# Editing a minibinder against a bacterial Rieske domain-containing protein

The target, a Rieske domain-containing protein: MPNAAFMFVKLASQSELPAEGEAKEFALGDKVICVANVNGVISAIDNVCLHRGGPLGQGTIEGDKLVCPWHGWQWDPKTGQAAHNPAAKLAIYPLKIENGEVMIEV

The starting minibinder: QRSRALMTPRERIAHDARGWAESSREILSELEDARRRGDEEEAARLARKYERQLALAAKYARKVRRAQ

Predicted starting complex, target first:
């Protein structure tokens, strides 16, 4: 059972979450996590675009896709897949909100 | 090696600043190429992309400074 019993860690307070239609980046140790809000669905994904390292949390939401701000690669924040390069896939992180805190499993 | 695993917060700020500058230069180069080809529709698209890129870069430079 690959996702059972693994540790959730605090990423941010719930009040720091991006608004609908926005993305934000959060530091977690040596990682940076992109959190996207698409139609009220909060997703956590690697922040580093696989094209040239663009910071996805500094990008935009267009339709239901997260768009890298440097070269416009579009990512599905729920699955981690690039829209125009199906072999490109970013890690996604299970996320829950607990007692006003945003927790992710890393 | 994955780049995200190797950077401190300060190194990431410098990396991001370089990346914004490089991507802006790349968009400008693509715009110049489209103009040279006479591709007016693509040139118009790239010009708007460039303007948005510069606005976002300035906005994020301020936000990064506040987060420190």

All structures and outcomes here come from computation, not from experiment.

## Step 1: W20M/S23L/Q53Y

Q: How does W20M/S23L/Q53Y affect the bound state?

A: It is predicted to destabilise it, so the starting design remains the parent, the best design so far. On the binder's first helix, W20 hydrogen-bonds to target Q58 and rests against target P69 and W70, while S23 touches target W70 and H71. On its second helix, Q53 hydrogen-bonds to the backbone of target P69. The variant cannot be placed reliably on the target. Lost hydrogen bonds may contribute, but no single edit can be blamed.

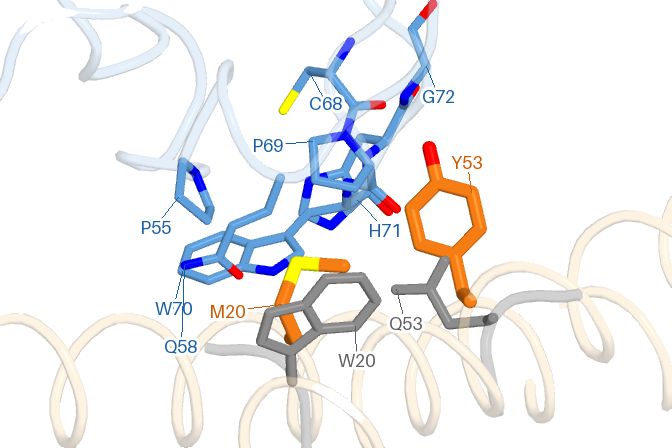
W20M and Q53Y, overlaid on the parent's pose near target Q58, P69 and W70, with old side chains gray, new ones orange and target residues blue. Here and below, any dashes link polar atoms that lie close in one sampled model; the discussion ignores those that don't recur across predictions.

## Step 2: W20A/Q53F

Q: Does the W20A/Q53F variant bind more or less avidly than the parent?

A: Less avidly, by prediction, and the parent stays. Alanine removes the ring that lay against target P69 and W70, and phenylalanine cannot donate glutamine's hydrogen bond. Either loss could matter, though no dependable bound structure emerges to check.

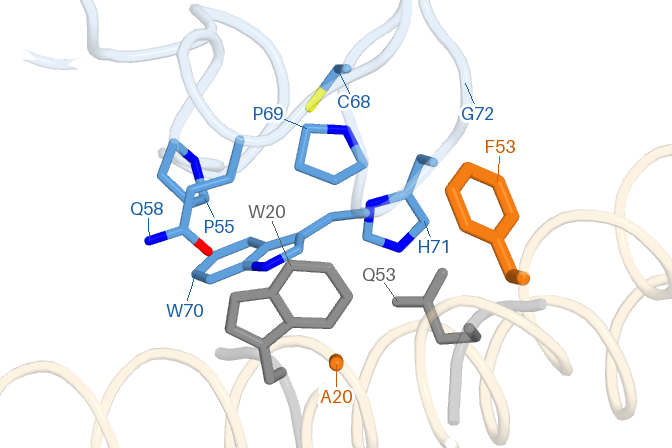
W20A and Q53F beside target Q58, P69 and W70.

## Step 3: W20K

Q: Does W20K damage binding?

A: It does; predicted binding suffers, and the edit is dropped. The variant's placement is uncertain, but a flexible, charged lysine is probably a poor substitute for a flat ring against target P69 and W70.

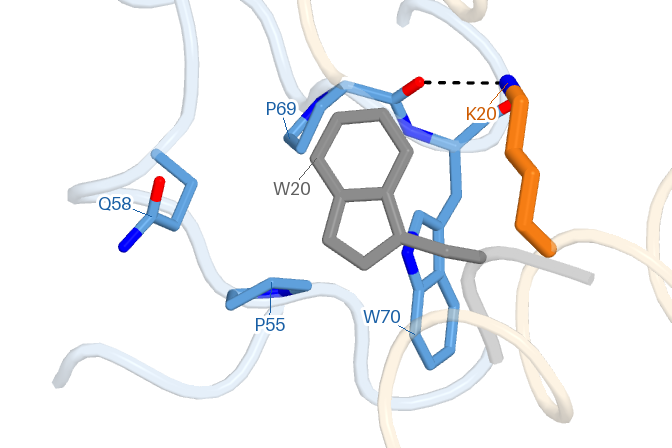
W20K near target P55, Q58, P69 and W70.

## Step 4: Y60F

Q: Does Y60F improve recognition of the target?

A: Yes, modelled recognition improves, and this variant becomes the parent. The edit removes a hydroxyl from a ring on the binder's second helix. Both rings lie against target Q58, so the contacts do not explain the gain.

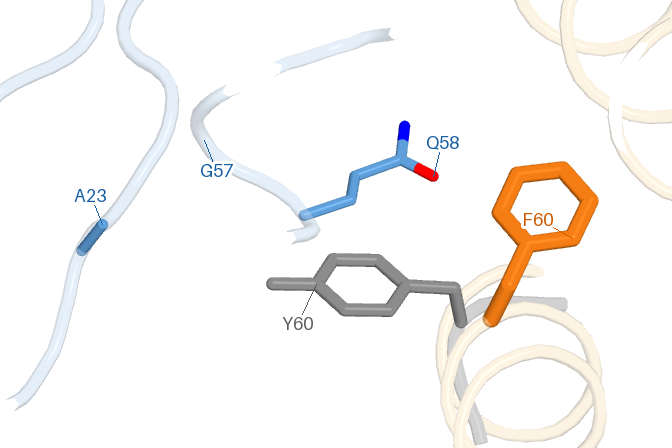
Y60F alongside target A23, G57 and Q58.

## Step 5: R2H/G19F/R52Y

Q: After R2H/G19F/R52Y, how does the binder compare with the parent?

A: It is expected to bind far worse and is set aside. In the parent, loop residue R2 has no lasting contact, G19 on the first helix grazes target W70, and R52 on the second forms a salt bridge with target E62. The variant finds no clear docking position. Tyrosine gives up the charge pairing and phenylalanine may crowd the interface, but these effects cannot be separated.

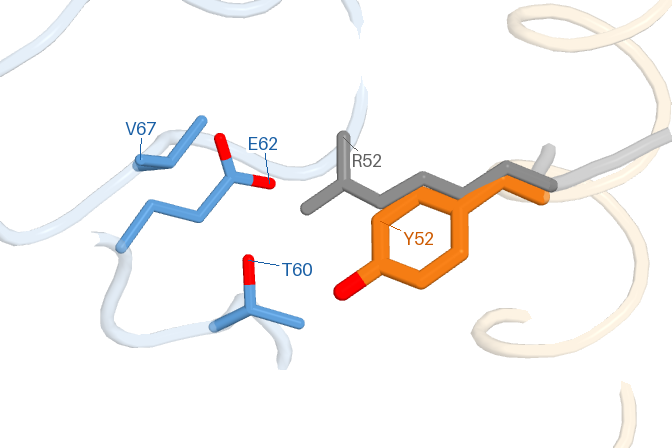
Binder R52Y, overlaid on the parent's pose near target T60, E62 and V67.

## Step 6: D16P

Q: Does D16P favour or disfavour binding?

A: It strongly disfavours predicted binding and is not kept. D16, on the binder's first helix, hydrogen-bonds to target Q58 and touches target P55, while sitting near the like charge of target E25. Proline cannot make that side-chain bond and tends to disrupt helices, either of which could explain why the variant has no convincing bound arrangement.

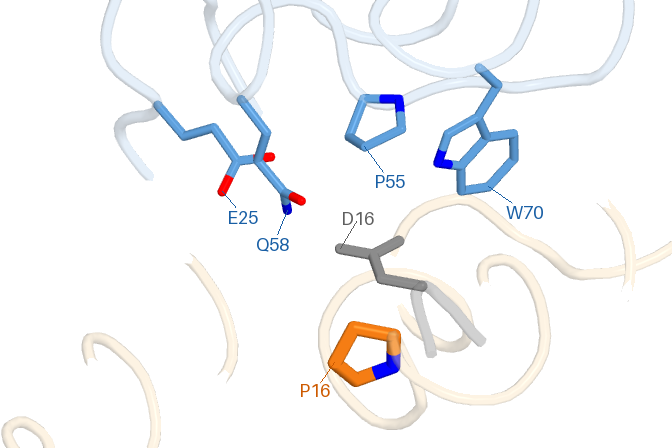
D16P, overlaid on the parent's pose near target E25, P55 and Q58.

## Step 7: D16Y/F60N

Q: What does D16Y/F60N do to the bound state?

A: The computed bound state is greatly destabilised, and the parent stands. Both original residues contact target Q58. One edit swaps a compact acid for a bulky ring and the other a ring for a small amide, so both may disturb that patch. The new contacts are too uncertain to read.

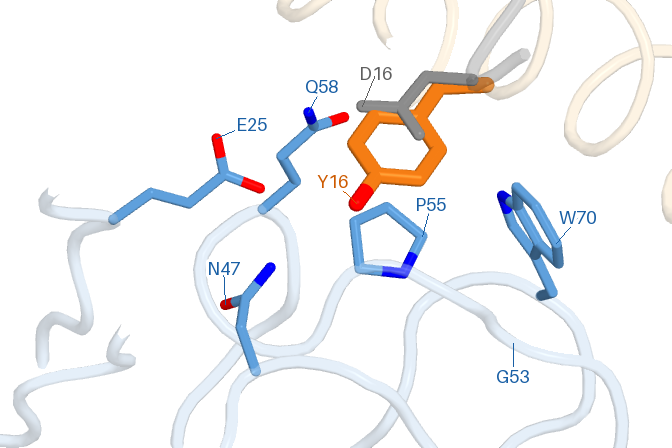
D16Y beside target E25, P55, Q58 and W70.

## Step 8: W20Y/S23T/Q53A

Q: Is the W20Y/S23T/Q53A variant a more or less avid binder than the parent?

A: Far more avid, by prediction, and all three edits carry forward. Binder Y20 keeps the hydrogen bond to target Q58 and the packing against target P69 and W70. Binder T23 touches target W70 and H71 as serine did, while A53 gives up what had become a faint contact with target P69 and W70.

Like tryptophan, tyrosine combines an aromatic face with a hydrogen-bonding group, and its smaller ring may fit better. With three edits together, however, the credit cannot be assigned.

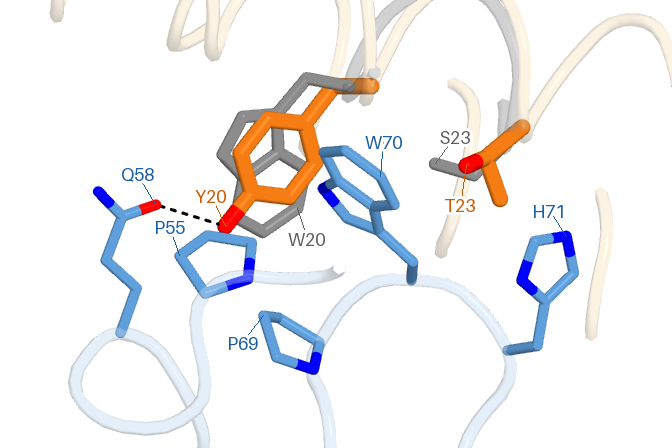
W20Y and S23T with target Q58, P69, W70 and H71.

## Step 9: D16E

Q: Does D16E harm binding?

A: It does; predicted binding suffers badly, and binder D16 stays. Glutamate keeps the charge and adds just one methylene, yet the variant cannot be docked with confidence. The extra reach may spoil the hydrogen bond to target Q58 or bring the charge closer to target E25. Even a conservative edit can be costly.

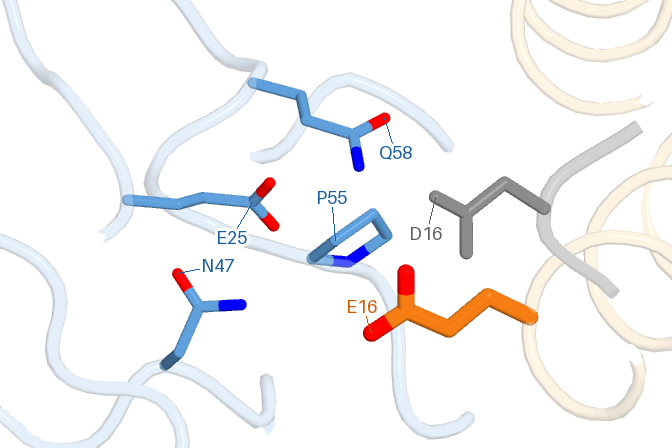
D16E near target E25, N47, P55 and Q58.

## Step 10: Y20S

Q: Does Y20S confer better recognition of the target?

A: No, modelled recognition worsens sharply, and the parent is retained. No trustworthy complex emerges. Serine still has a hydroxyl, but it is probably too short to reach target Q58 and has no ring to cover target P69 and W70.

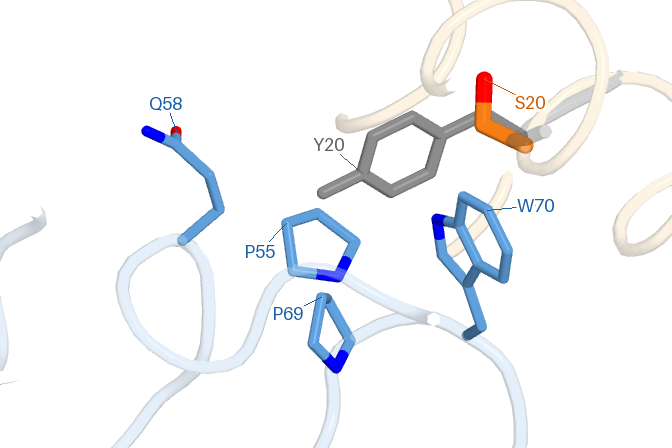
Y20S beside target Q58, P69 and W70.

## Step 11: Y20I

Q: Following Y20I, how does binding compare with the parent's?

A: It is predicted to be far worse, so binder Y20 stays. Isoleucine is hydrophobic, but it is branched and has no polar group to offer target Q58. Its position on the target is unresolved, though the result suggests that hydrophobicity alone is not enough here.

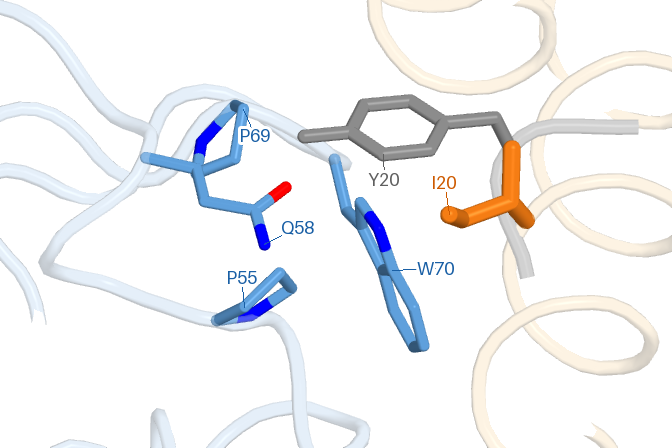
Y20I beside target Q58, P69 and W70.

## Step 12: A53Q

Q: Does A53Q work for or against binding?

A: It favours predicted binding and gives the new parent. The restored glutamine only brushes target P69 and W70, where alanine had no steady contact. Next door, binder R52 gains a salt bridge with target E62 and hydrogen bonds to target T60 and the backbone of target V67. The benefit may therefore be indirect, coming through a better-placed neighbour.

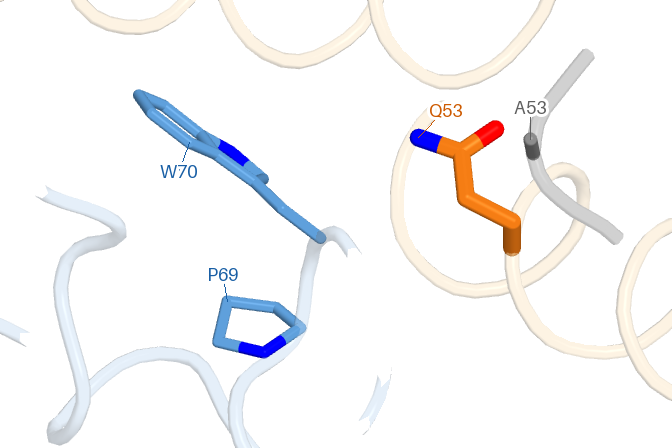
A53Q next to target P69 and W70.

## Step 13: R4Y

Q: What is the impact of R4Y on the bound state?

A: Its computed stability is about the same, and the parent stays. This binder loop position trades a salt bridge with target E25 for packing against target V32 and V48. Binder D16 gains contact with target P55, while binder A5 and L6 lose theirs with target D30. The gains and losses plausibly cancel.

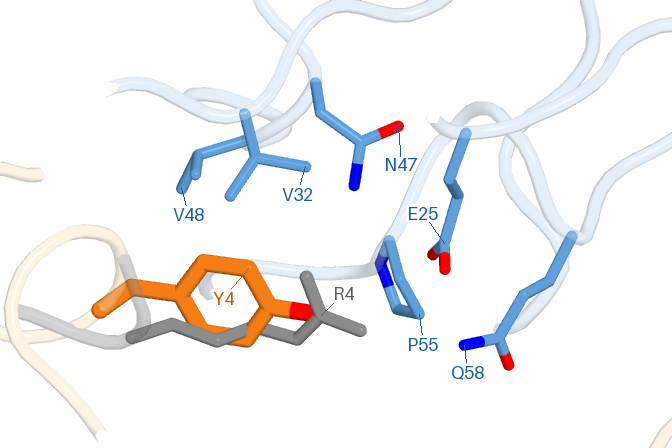
R4Y among target E25, V32 and V48.

## Step 14: T23S/L56N

Q: Does the T23S/L56N variant bind less or more avidly than the parent?

A: More avidly, by prediction, and both edits are kept. Binder S23 touches target W70 and H71, as threonine did. On the binder's second helix, L56 lay against target T60 and P69; N56 keeps the P69 contact and adds a hydrogen bond to its backbone. Binder I27 also meets target H71, while binder R52 loses its links to target T60, E62 and V67.

An amide suits an exposed backbone carbonyl, making the new bond an appealing explanation, but neither edit is tested alone.

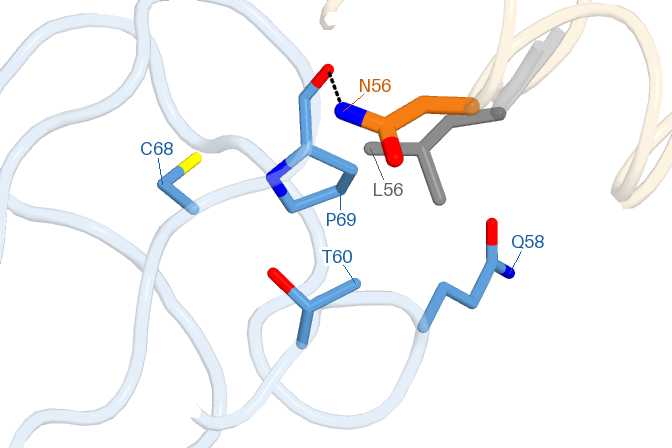
L56N near target Q58, T60, C68 and P69.

## Step 15: E26W/K49L/Q53R

Q: Is E26W/K49L/Q53R damaging to binding?

A: It is; predicted binding suffers greatly, and the edits are dropped. E26, on the binder's first helix, forms a salt bridge with target R52 and a hydrogen bond to target H71, whereas W26 merely leans on that histidine. On the second helix, positions 49 and 53 keep touching target H71 and W70, respectively. The lost polar bonds are the most visible change, though the other edits may contribute.

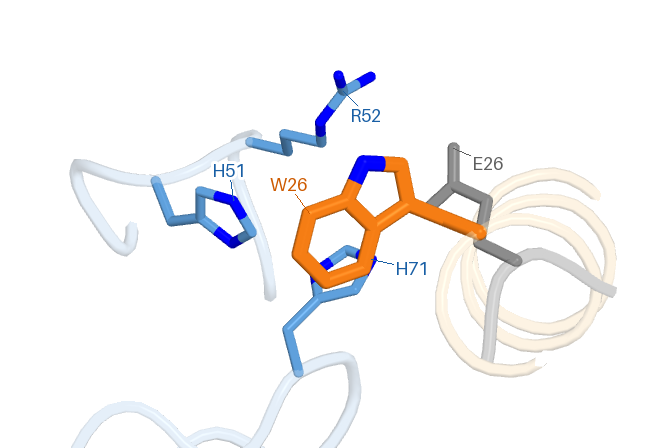
E26W beside target H51, R52 and H71.

## Step 16: S3N

Q: Does S3N improve recognition of the target?

A: No; modelled recognition is essentially unaffected, and the parent stands. Binder loop residue S3 has no stable contact, while N3 hydrogen-bonds to the backbone of target D30. A bond from a loop may gain little over the bonds to water that it replaces.

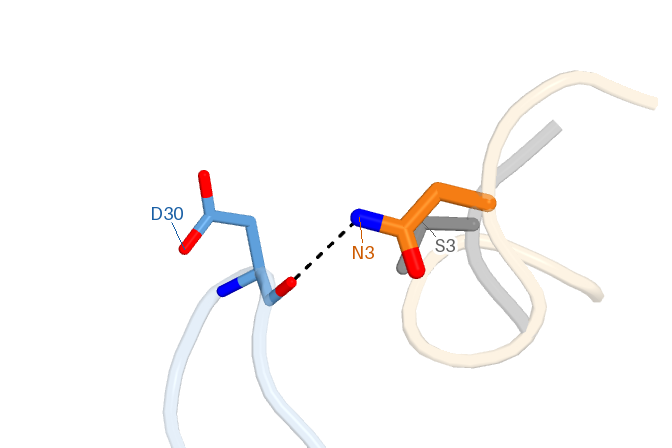
S3N next to target D30.

## Step 17: D16F

Q: With D16F, how does the binder measure up to the parent?

A: It is expected to bind far worse and is not kept. Phenylalanine removes the like charge near target E25 and lies against target P55 and Q58, but loses the hydrogen bond to Q58. Binder R4 also loses its salt bridge with target E25, and binder A5 leaves target D30 and K31. The new packing apparently cannot repay those losses.

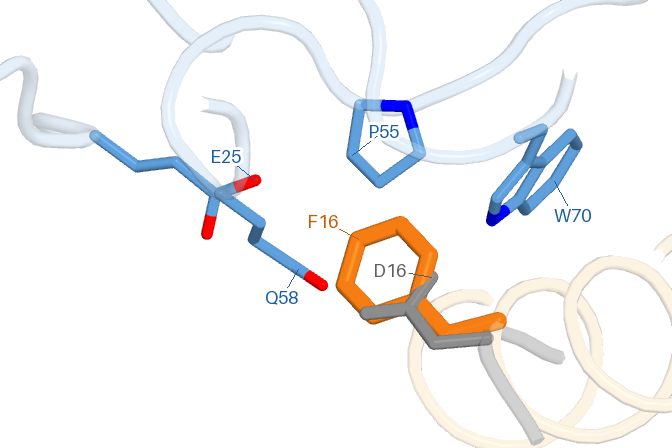
D16F with target E25, P55, Q58 and W70.

## Step 18: R12Y/D16G/R52Q

Q: Does R12Y/D16G/R52Q favour or disfavour binding?

A: It strongly disfavours predicted binding, leaving the parent in place. On the binder's first helix, Y12 hydrogen-bonds to target E25, which R12 only grazed. Binder position 52 skims target E62 before and after. Binder G16 loses the bond to target Q58, and binder R4 its salt bridge with target E25. Glycine may also loosen the helix, although its share of the damage is not isolated.

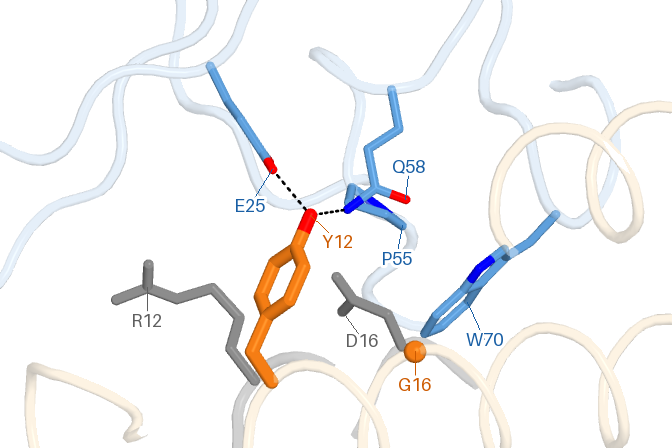
R12Y and D16G near target E25, P55, Q58 and W70.

## The resulting design

The best design is the variant from step 14: QRSRALMTPRERIAHDARGYAESSREILSELEDARRRGDEEEAARLARKYERQLANAAKFARKVRRAQ

It differs from the start by W20Y/L56N/Y60F, has a confidently modelled interface and is predicted to bind far better.

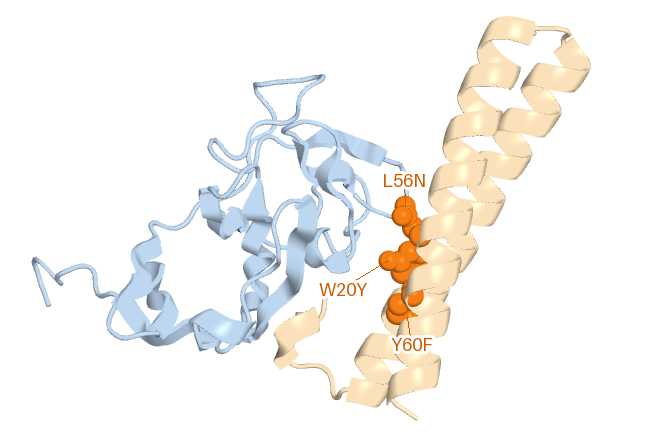
The whole final complex, with the target pale blue, the binder pale orange and side chains that differ from the start as orange spheres.

## What this target wants from a binder

The predictions favour a first helix that engages target Q58, P69, W70 and H71. Binder position 16 prefers aspartate, bonded to target Q58, despite the like charge nearby. Position 20 prefers an aromatic ring that can also hydrogen-bond, with tyrosine in the best designs. Small serine or threonine fits at 23, and glutamate at 26 pairs with target R52 and H71, though both positions are tested only in combined edits.

On the second helix, the predictions favour glutamine over alanine at 53 and phenylalanine over tyrosine at 60, even though F60 is not among the final design's main contacts. Asparagine at 56, bonded to the backbone of target P69, is also part of the best design. The binder's N-terminal loop reaches target E25, D30 and K31, but tolerates the edits tried at positions 3 and 4.

The predictions argue against replacing binder D16, even with glutamate, against non-aromatic residues at 20 and, more tentatively, against trading the polar bonds of E26 for hydrophobic bulk.